Student: The target is a nitroreductase from the Terrabacteria group: MNFLSMTKARYSVRKFSADPVEPERLDRILEAARNAPTAHNNQPQRIFVMQSPEALAIVDACTRGRFGAPVVLILCYDANESWKRKDGYDSGEVDLGIIGTHIMFEAVEQGLGTCWIAMFKPEEVRLRLSLPDHINPIAMMPIGHPAPDAEPYQFHDQRRLLADTVIRK

The starting nanobody, numbered sequentially along its chain, is: QVQLVESGGGLVQSGDSLRLSCTASGRTFSDLMMGWYRQAPGKRRELVADITRSGFIVYADSVKGRFTISRDNTKDTVYLQMNSLKPEDTAVYYCNAKDPLSRKNYWGKGTQVTVSS

Co-folded model of the target and the binder:
Amino acid sequence: MNFLSMTKARYSVRKFSADPVEPERLDRILEAARNAPTAHNNQPQRIFVMQSPEALAIVDACTRGRFGAPVVLILCYDANESWKRKDGYDSGEVDLGIIGTHIMFEAVEQGLGTCWIAMFKPEEVRLRLSLPDHINPIAMMPIGHPAPDAEPYQFHDQRRLLADTVIRK
Amino acid sequence: QVQLVESGGGLVQSGDSLRLSCTASGRTFSDLMMGWYRQAPGKRRELVADITRSGFIVYADSVKGRFTISRDNTKDTVYLQMNSLKPEDTAVYYCNAKDPLSRKNYWGKGTQVTVSS
Repeated sequence: MNFLSMTKARYSVRKFSADPVEPERLDRILEAARNAPTAHNNQPQRIFVMQSPEALAIVDACTRGRFGAPVVLILCYDANESWKRKDGYDSGEVDLGIIGTHIMFEAVEQGLGTCWIAMFKPEEVRLRLSLPDHINPIAMMPIGHPAPDAEPYQFHDQRRLLADTVIRK
Repeated sequence: QVQLVESGGGLVQSGDSLRLSCTASGRTFSDLMMGWYRQAPGKRRELVADITRSGFIVYADSVKGRFTISRDNTKDTVYLQMNSLKPEDTAVYYCNAKDPLSRKNYWGKGTQVTVSS
């Protein structure tokens, strides 16, 4: 399977089995995250790996979007380290989006599913993890073996025409 | 659709070796993540070993150093070499294929391995 086919295969998994994620698979996923490009190579990511029962209870207090996953990554960036353009733009959120995409595709290689969760309570995350002010939570990513009956969202394969999103000059 | 046919099971003595084979048909084998699972009576089906399409391998702790998974993409076949067999290895062994494009798991019918003491 070439990479283009993999971009079609990946989907947001919203139903996970309780089977544990093998540590070797998670390590490869985190290595893929480490290899991701970041603005000016500043590497501002802070990835919290939530696996213990206590950590997963924190996740459940902050979102409804764990979907039974035995592992959740909380993707944060350090605003003291993220690259800033002179006009005030901060690249931290984009860096984490790029990193999150690397996580998604290595998870597919490992036979695992992921979901990017933006619907969560950032202030609750800060409180429960005692995050410093400069550490910004951006997303949560449940990771796990998809449940046997997991299905993509019904419109997953509905894609705009290239002409609708690609402007040629 | 993927069809999986296992072979190589049987009755053996403790300390013996067996080699299981599983031949896949119906899809491009090199695109599949292949694996072996086993289920003993009264127990849950458990992973024994799997191998990604790029060759990354995971073994269950209980079989590390004794079992070896391999794949031959020219024969559309995955193998499980089982050395130093123990009575605890007695189970039905199932071949598994994961296809990321169809998003399906495919299972063989299983082959019995029985290890007598």

Tutor: All structures and outcomes here are a model's predictions, plausible but untested by experiment.

Student: The first round changes the binder from S to L at position 54, in CDR2, and R to Y at position 103, in CDR3. What happens?

Tutor: Predicted binding is stronger, and this becomes the template. R103 hydrogen-bonded to the target's H156 and the backbone of K8 and A9. Y103 instead nestles among target Y11, V13, G111, L112 and P146, hydrogen-bonding to the L112 backbone. That largely nonpolar patch plausibly suits an aromatic ring. L54, like the serine, only grazes target E109, so tyrosine is the likelier contributor, though it isn't isolated.

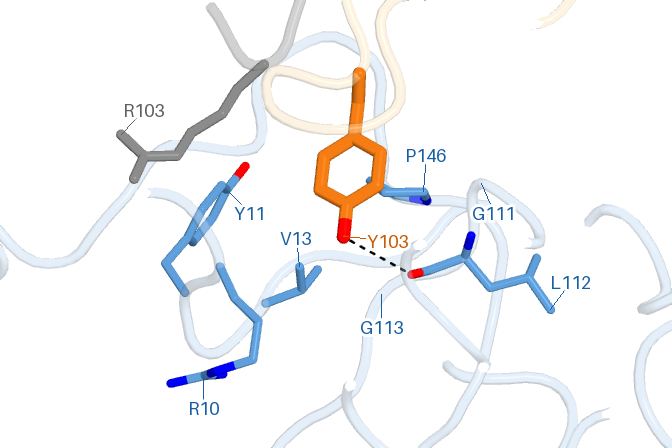
R to Y at position 103 near target Y11, V13, L112 and P146, with the old side chain gray, the new one orange and target residues blue. Dashes in these pictures mark polar contacts in a single prediction; the text goes by what most predictions agree on, which may be fewer bonds.

Student: What about M to A at position 33 in CDR1, V to I at 58 in CDR2, and Y to I at 103?

Tutor: These are expected to hurt badly, and the model cannot place the binder reliably. In the template, M33 rests against target Q110 and G111, and V58 against E22 and R25. Shortening M33 and removing the ring at 103 could both cost packing.

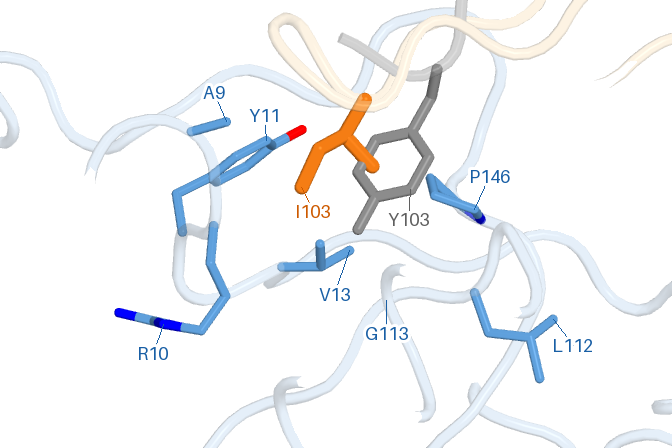
Y to I at position 103, with target Y11, V13, L112 and P146.

Student: And R to G at position 53 in CDR2, with K to R at 98 in CDR3?

Tutor: The variant is predicted to bind far worse, with no trustworthy placement. Glycine cannot replace R53's salt bridge to target E109 or its contact with M1. K98 hydrogen-bonded to the target's G111 backbone; whether arginine could is unclear.

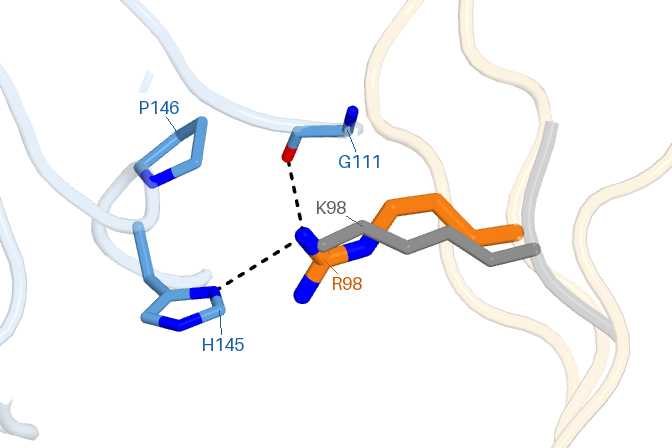
K to R at position 98, with target G111, H145 and P146.

Student: Next come L to G at position 54, L to F at 101 in CDR3, and Y to R at 103.

Tutor: Predicted binding is much weaker. R103 returns to the backbone of target K8 and A9, abandoning V13, G111 and L112. F101 touches target S5 and A9, where leucine touched M1, M6 and A9, and G54 makes no lasting contact. Lost nonpolar packing is a likely cause.

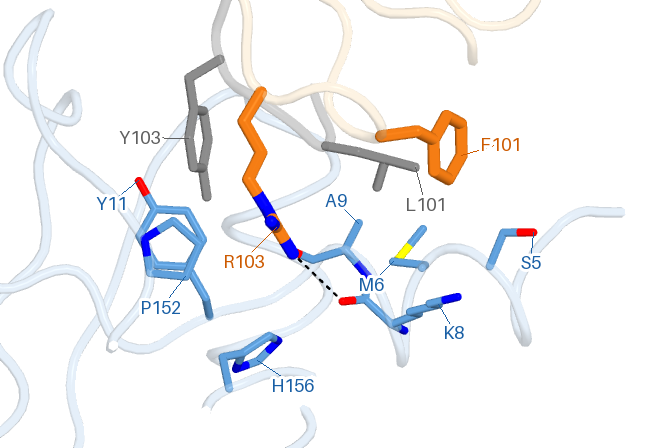
Y to R at position 103 and L to F at 101, with target S5, K8, A9 and Y11.

Student: How about F to R at position 56 in CDR2, L to Y at 101, and Y to R at 103?

Tutor: They are expected to reduce affinity sharply, and the binder's position becomes uncertain. F56 lay against target E24, R28 and Q110. Arginine might be repelled by R28, but the CDR3 mutations could matter as much.

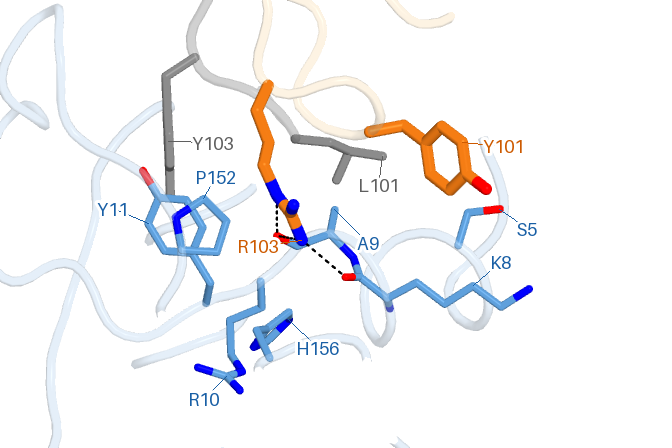
Y to R at position 103 and L to Y at 101, with target S5, K8, A9 and Y11.

Student: What of M to T at position 33, with T to Y at 52 in CDR2?

Tutor: This pair is predicted to weaken binding greatly, leaving no dependable pose. Threonine lacks methionine's reach toward target Q110 and G111. T52 only skimmed target E109 and Q110, and a tyrosine may not fit there.

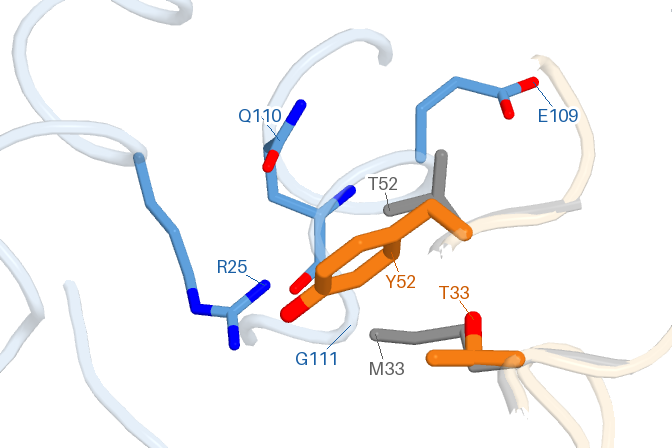
T to Y at position 52 and M to T at 33, overlaid on the template's pose, with target E109, Q110 and G111.

Student: Suppose we take R to F at position 53 and L to F at 101.

Tutor: That is expected to hurt. F53 touches target M1 and E109 but cannot form the salt bridge. F101 keeps leucine's contacts and adds target S5, while binder T52 gains a hydrogen bond to E109. These gains apparently don't offset the lost charge pair.

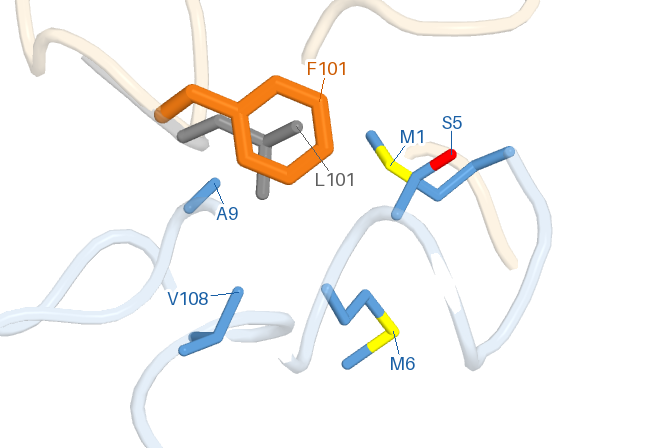
L to F at position 101, with target M1, S5, M6 and A9.

Student: And I to L at position 57 in CDR2, with P to I at 100 in CDR3?

Tutor: These are expected to enhance affinity, and both enter the template. Proline touched only target M1, whereas I100 also reaches V108 and E109. Its branched, nonpolar side chain probably fills that space better. Neither residue at 57 keeps a contact here, though an indirect effect is possible.

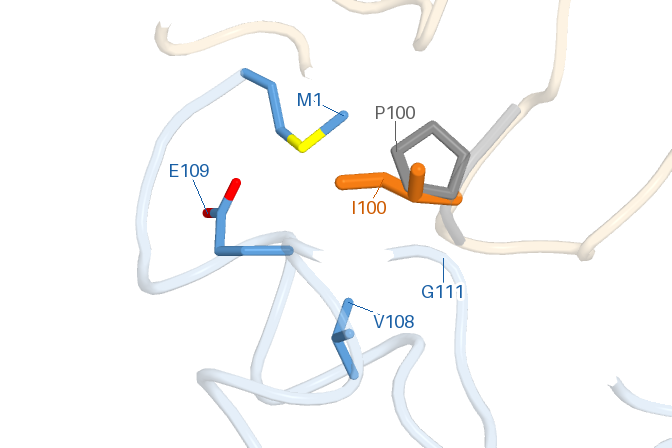
P to I at position 100, with target M1, V108 and E109.

Student: What follows from L to G at position 54 and S to R at 102 in CDR3?

Tutor: Predicted binding is weaker. L54 brushed target E109 and S102 brushed Y11; neither replacement holds a contact. Such faint contacts hardly explain the result.

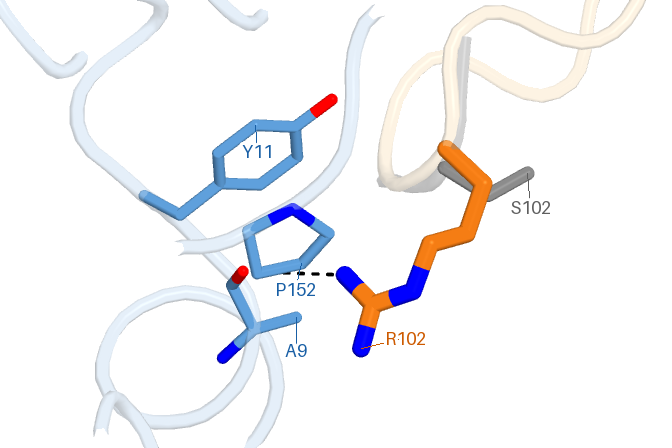
S to R at position 102, with target A9, Y11 and P152.

Student: Now F to L at position 56 and K to G at 98?

Tutor: The design is predicted to bind much worse, and no reliable complex emerges. F56 covered target E24, R28 and Q110, while K98 lay at the edge of G111 and H145. Glycine might loosen CDR3, but the mutations can't be separated.

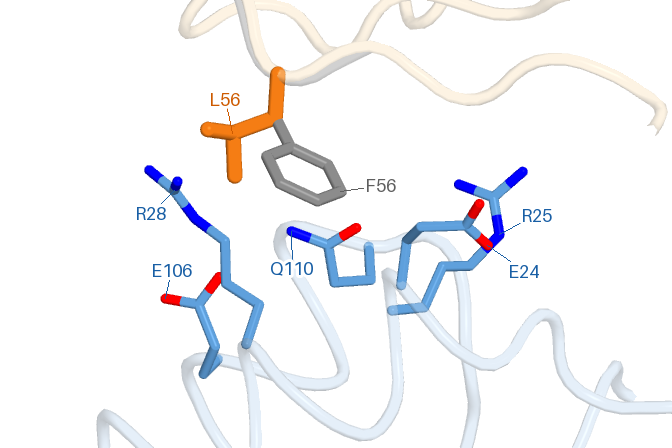
F to L at position 56, overlaid on the template's pose, with target E24, R28 and Q110.

Student: Consider D to E at position 31 in CDR1, Y to F at 59 in CDR2, and Y to H at 103.

Tutor: Together they are predicted to weaken binding. E31 preserves the hydrogen bond to the target's M1 backbone, and position 59 still just skims E24. H103 retains target Y11 and P146 but loses V13, G111 and L112, hydrogen bond included. The smaller ring seems too short for this patch.

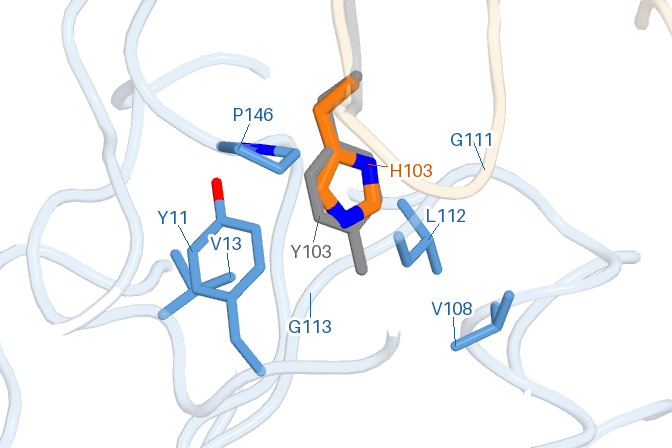
Y to H at position 103, with target Y11, V13, L112 and P146.

Student: How do I to W at position 100 and L to Y at 101 fare?

Tutor: Predicted binding is far weaker. W100 gives up target E109 and spreads onto M6 and A9, where binder L101 sat. Y101 keeps only A9, losing M1 and M6. The bulky neighbours may compete for space.

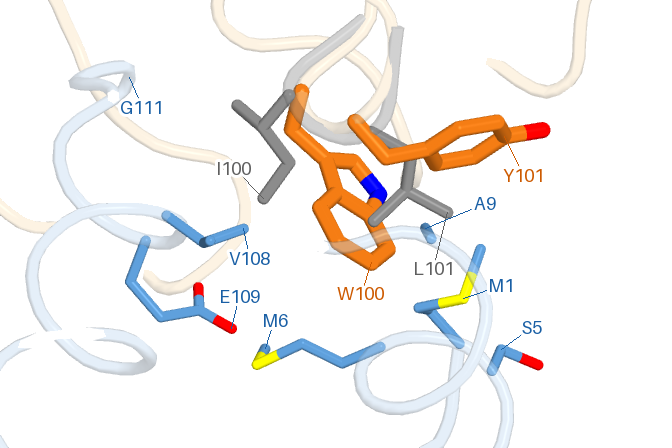
I to W at position 100 and L to Y at 101, with target M1, M6, A9 and V108.

Student: And M to I at position 33, with Y to R at 103?

Tutor: They are expected to reduce affinity. I33 only grazes target Q110, which methionine pressed against. R103 again trades the L112 patch for the backbone of target K8 and A9, and binder L101 loses M6 and A9. The loop appears less well seated.

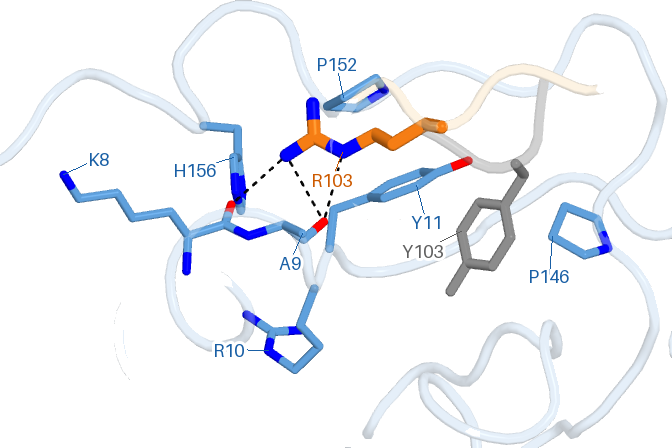
Y to R at position 103, with target K8, A9, Y11 and P152.

Student: What about D to M at position 31, F to K at 56, and I to M at 100?

Tutor: The set is expected to hurt considerably. M31 still touches target M1 but loses the backbone hydrogen bond. K56 keeps only target R28, a like charge, and M100 loses V108. Any of these could contribute.

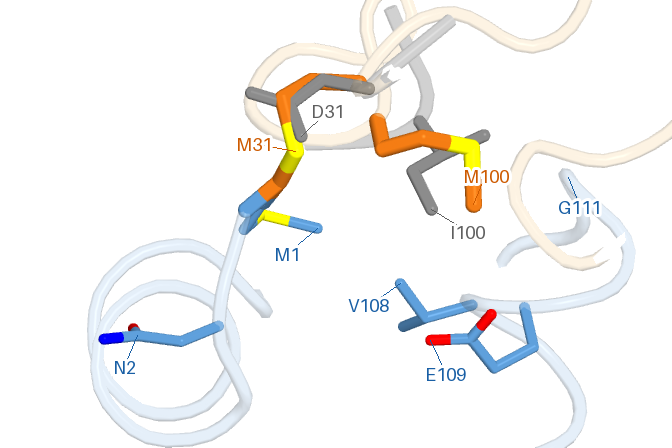
I to M at position 100 and D to M at 31, with target M1, V108 and E109.

Student: Then D to R at position 31 and L to F at 54?

Tutor: This variant is predicted to bind far worse, although F54 makes fuller contact with target E109. R31 touches target M1 without the hydrogen bond. A carboxylate can accept one from a backbone amino group and arginine's side chain cannot, which may explain the drop.

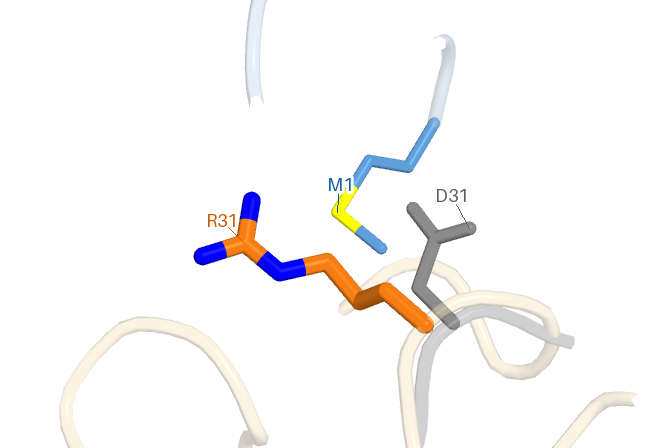
D to R at position 31, with target M1.

Student: And D to I at position 31, with Y to T at 103?

Tutor: Predicted binding is much weaker, with no credible placement. Isoleucine cannot reproduce D31's hydrogen bond to target M1, and threonine is probably too small to span the patch from Y11 to L112.

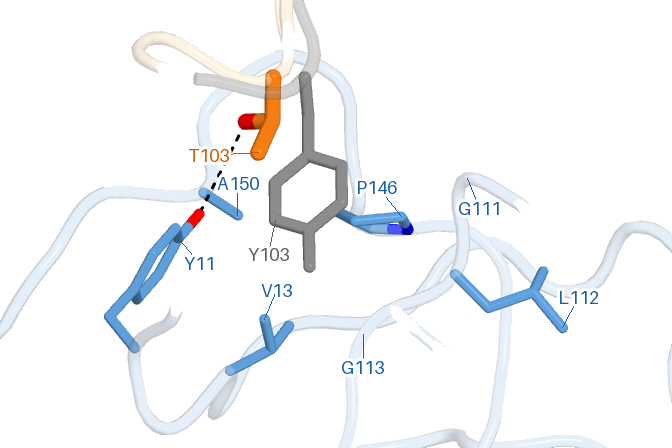
Y to T at position 103, with target Y11, V13, L112 and P146.

Student: What happens with T to N at position 52, F to E at 56, and Y to D at 59?

Tutor: They are predicted to strengthen binding, and all join the template. E56 stays against target R28 and hydrogen-bonds to Q110, while the binder's L57 backbone gains a hydrogen bond to R28. N52, like threonine, only skims target E109 and Q110. The new polar contacts may outweigh the like charges now paired: E56 near target E106, and D59 near target E24. No single mutation can be credited.

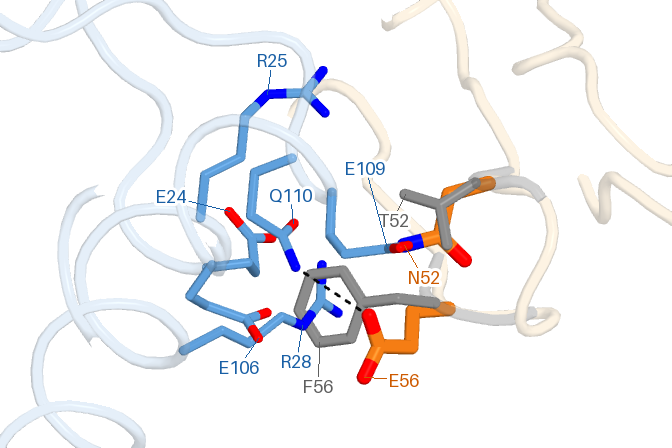
F to E at position 56 and T to N at 52, with target R28, E106, E109 and Q110.

Student: How about R to K at position 53 and V to I at 58?

Tutor: These are expected to reduce affinity greatly. K53 stays positive but loses target M1 and the E109 salt bridge, suggesting that arginine's reach and shape matter. I58 keeps valine's contacts with target E22, E24 and R25, but binder E56 loses its hydrogen bond to Q110.

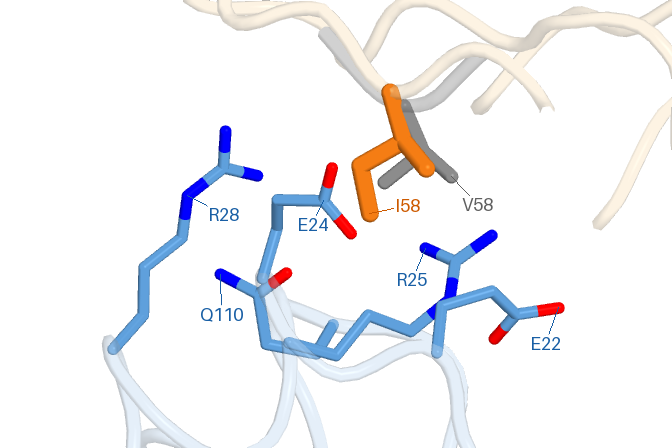
V to I at position 58, with target E22, E24 and R25.

Student: Which design comes out best overall?

Tutor: The template carrying N52, L54, E56, L57, D59, I100 and Y103. It is predicted to bind far better than the start, with a confidently modelled interface: QVQLVESGGGLVQSGDSLRLSCTASGRTFSDLMMGWYRQAPGKRRELVADINRLGELVDADSVKGRFTISRDNTKDTVYLQMNSLKPEDTAVYYCNAKDILSYKNYWGKGTQVTVSS

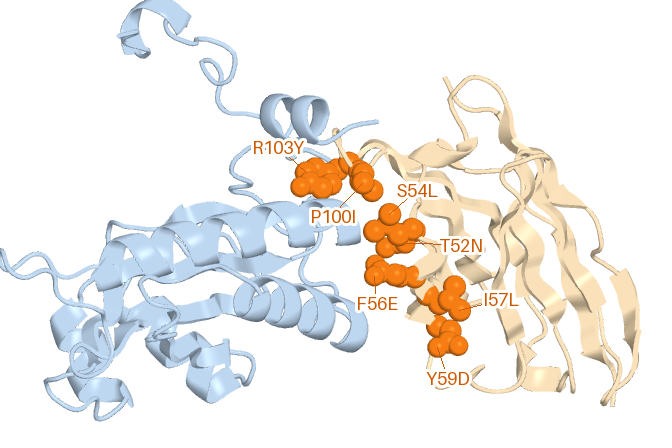
The whole final complex, with the target pale blue, the binder pale orange and side chains that differ from the start as orange spheres.

Student: So what does this target want from a binder?

Tutor: Since mutations always came in groups, these preferences are inferences. In CDR3, the predictions favor tyrosine at 103 for the target's Y11 and L112 patch, and medium-sized aliphatic residues at 100 and 101 against target M1, M6, A9 and V108. Elsewhere they favor aspartate at 31 for the target's M1 backbone, methionine at 33 against Q110, arginine at 53 for E109, glutamate at 56 beside R28 and Q110, and valine at 58 against E22 and R25. Binder R44, D50 and K64, never varied, form salt bridges with target D19, R25 and E24, respectively.

The predictions disfavor replacing Y103 or R53, shortening M33, losing the hydrogen bond at 31, crowding 100 and 101 with aromatics, and putting a positive charge at 56.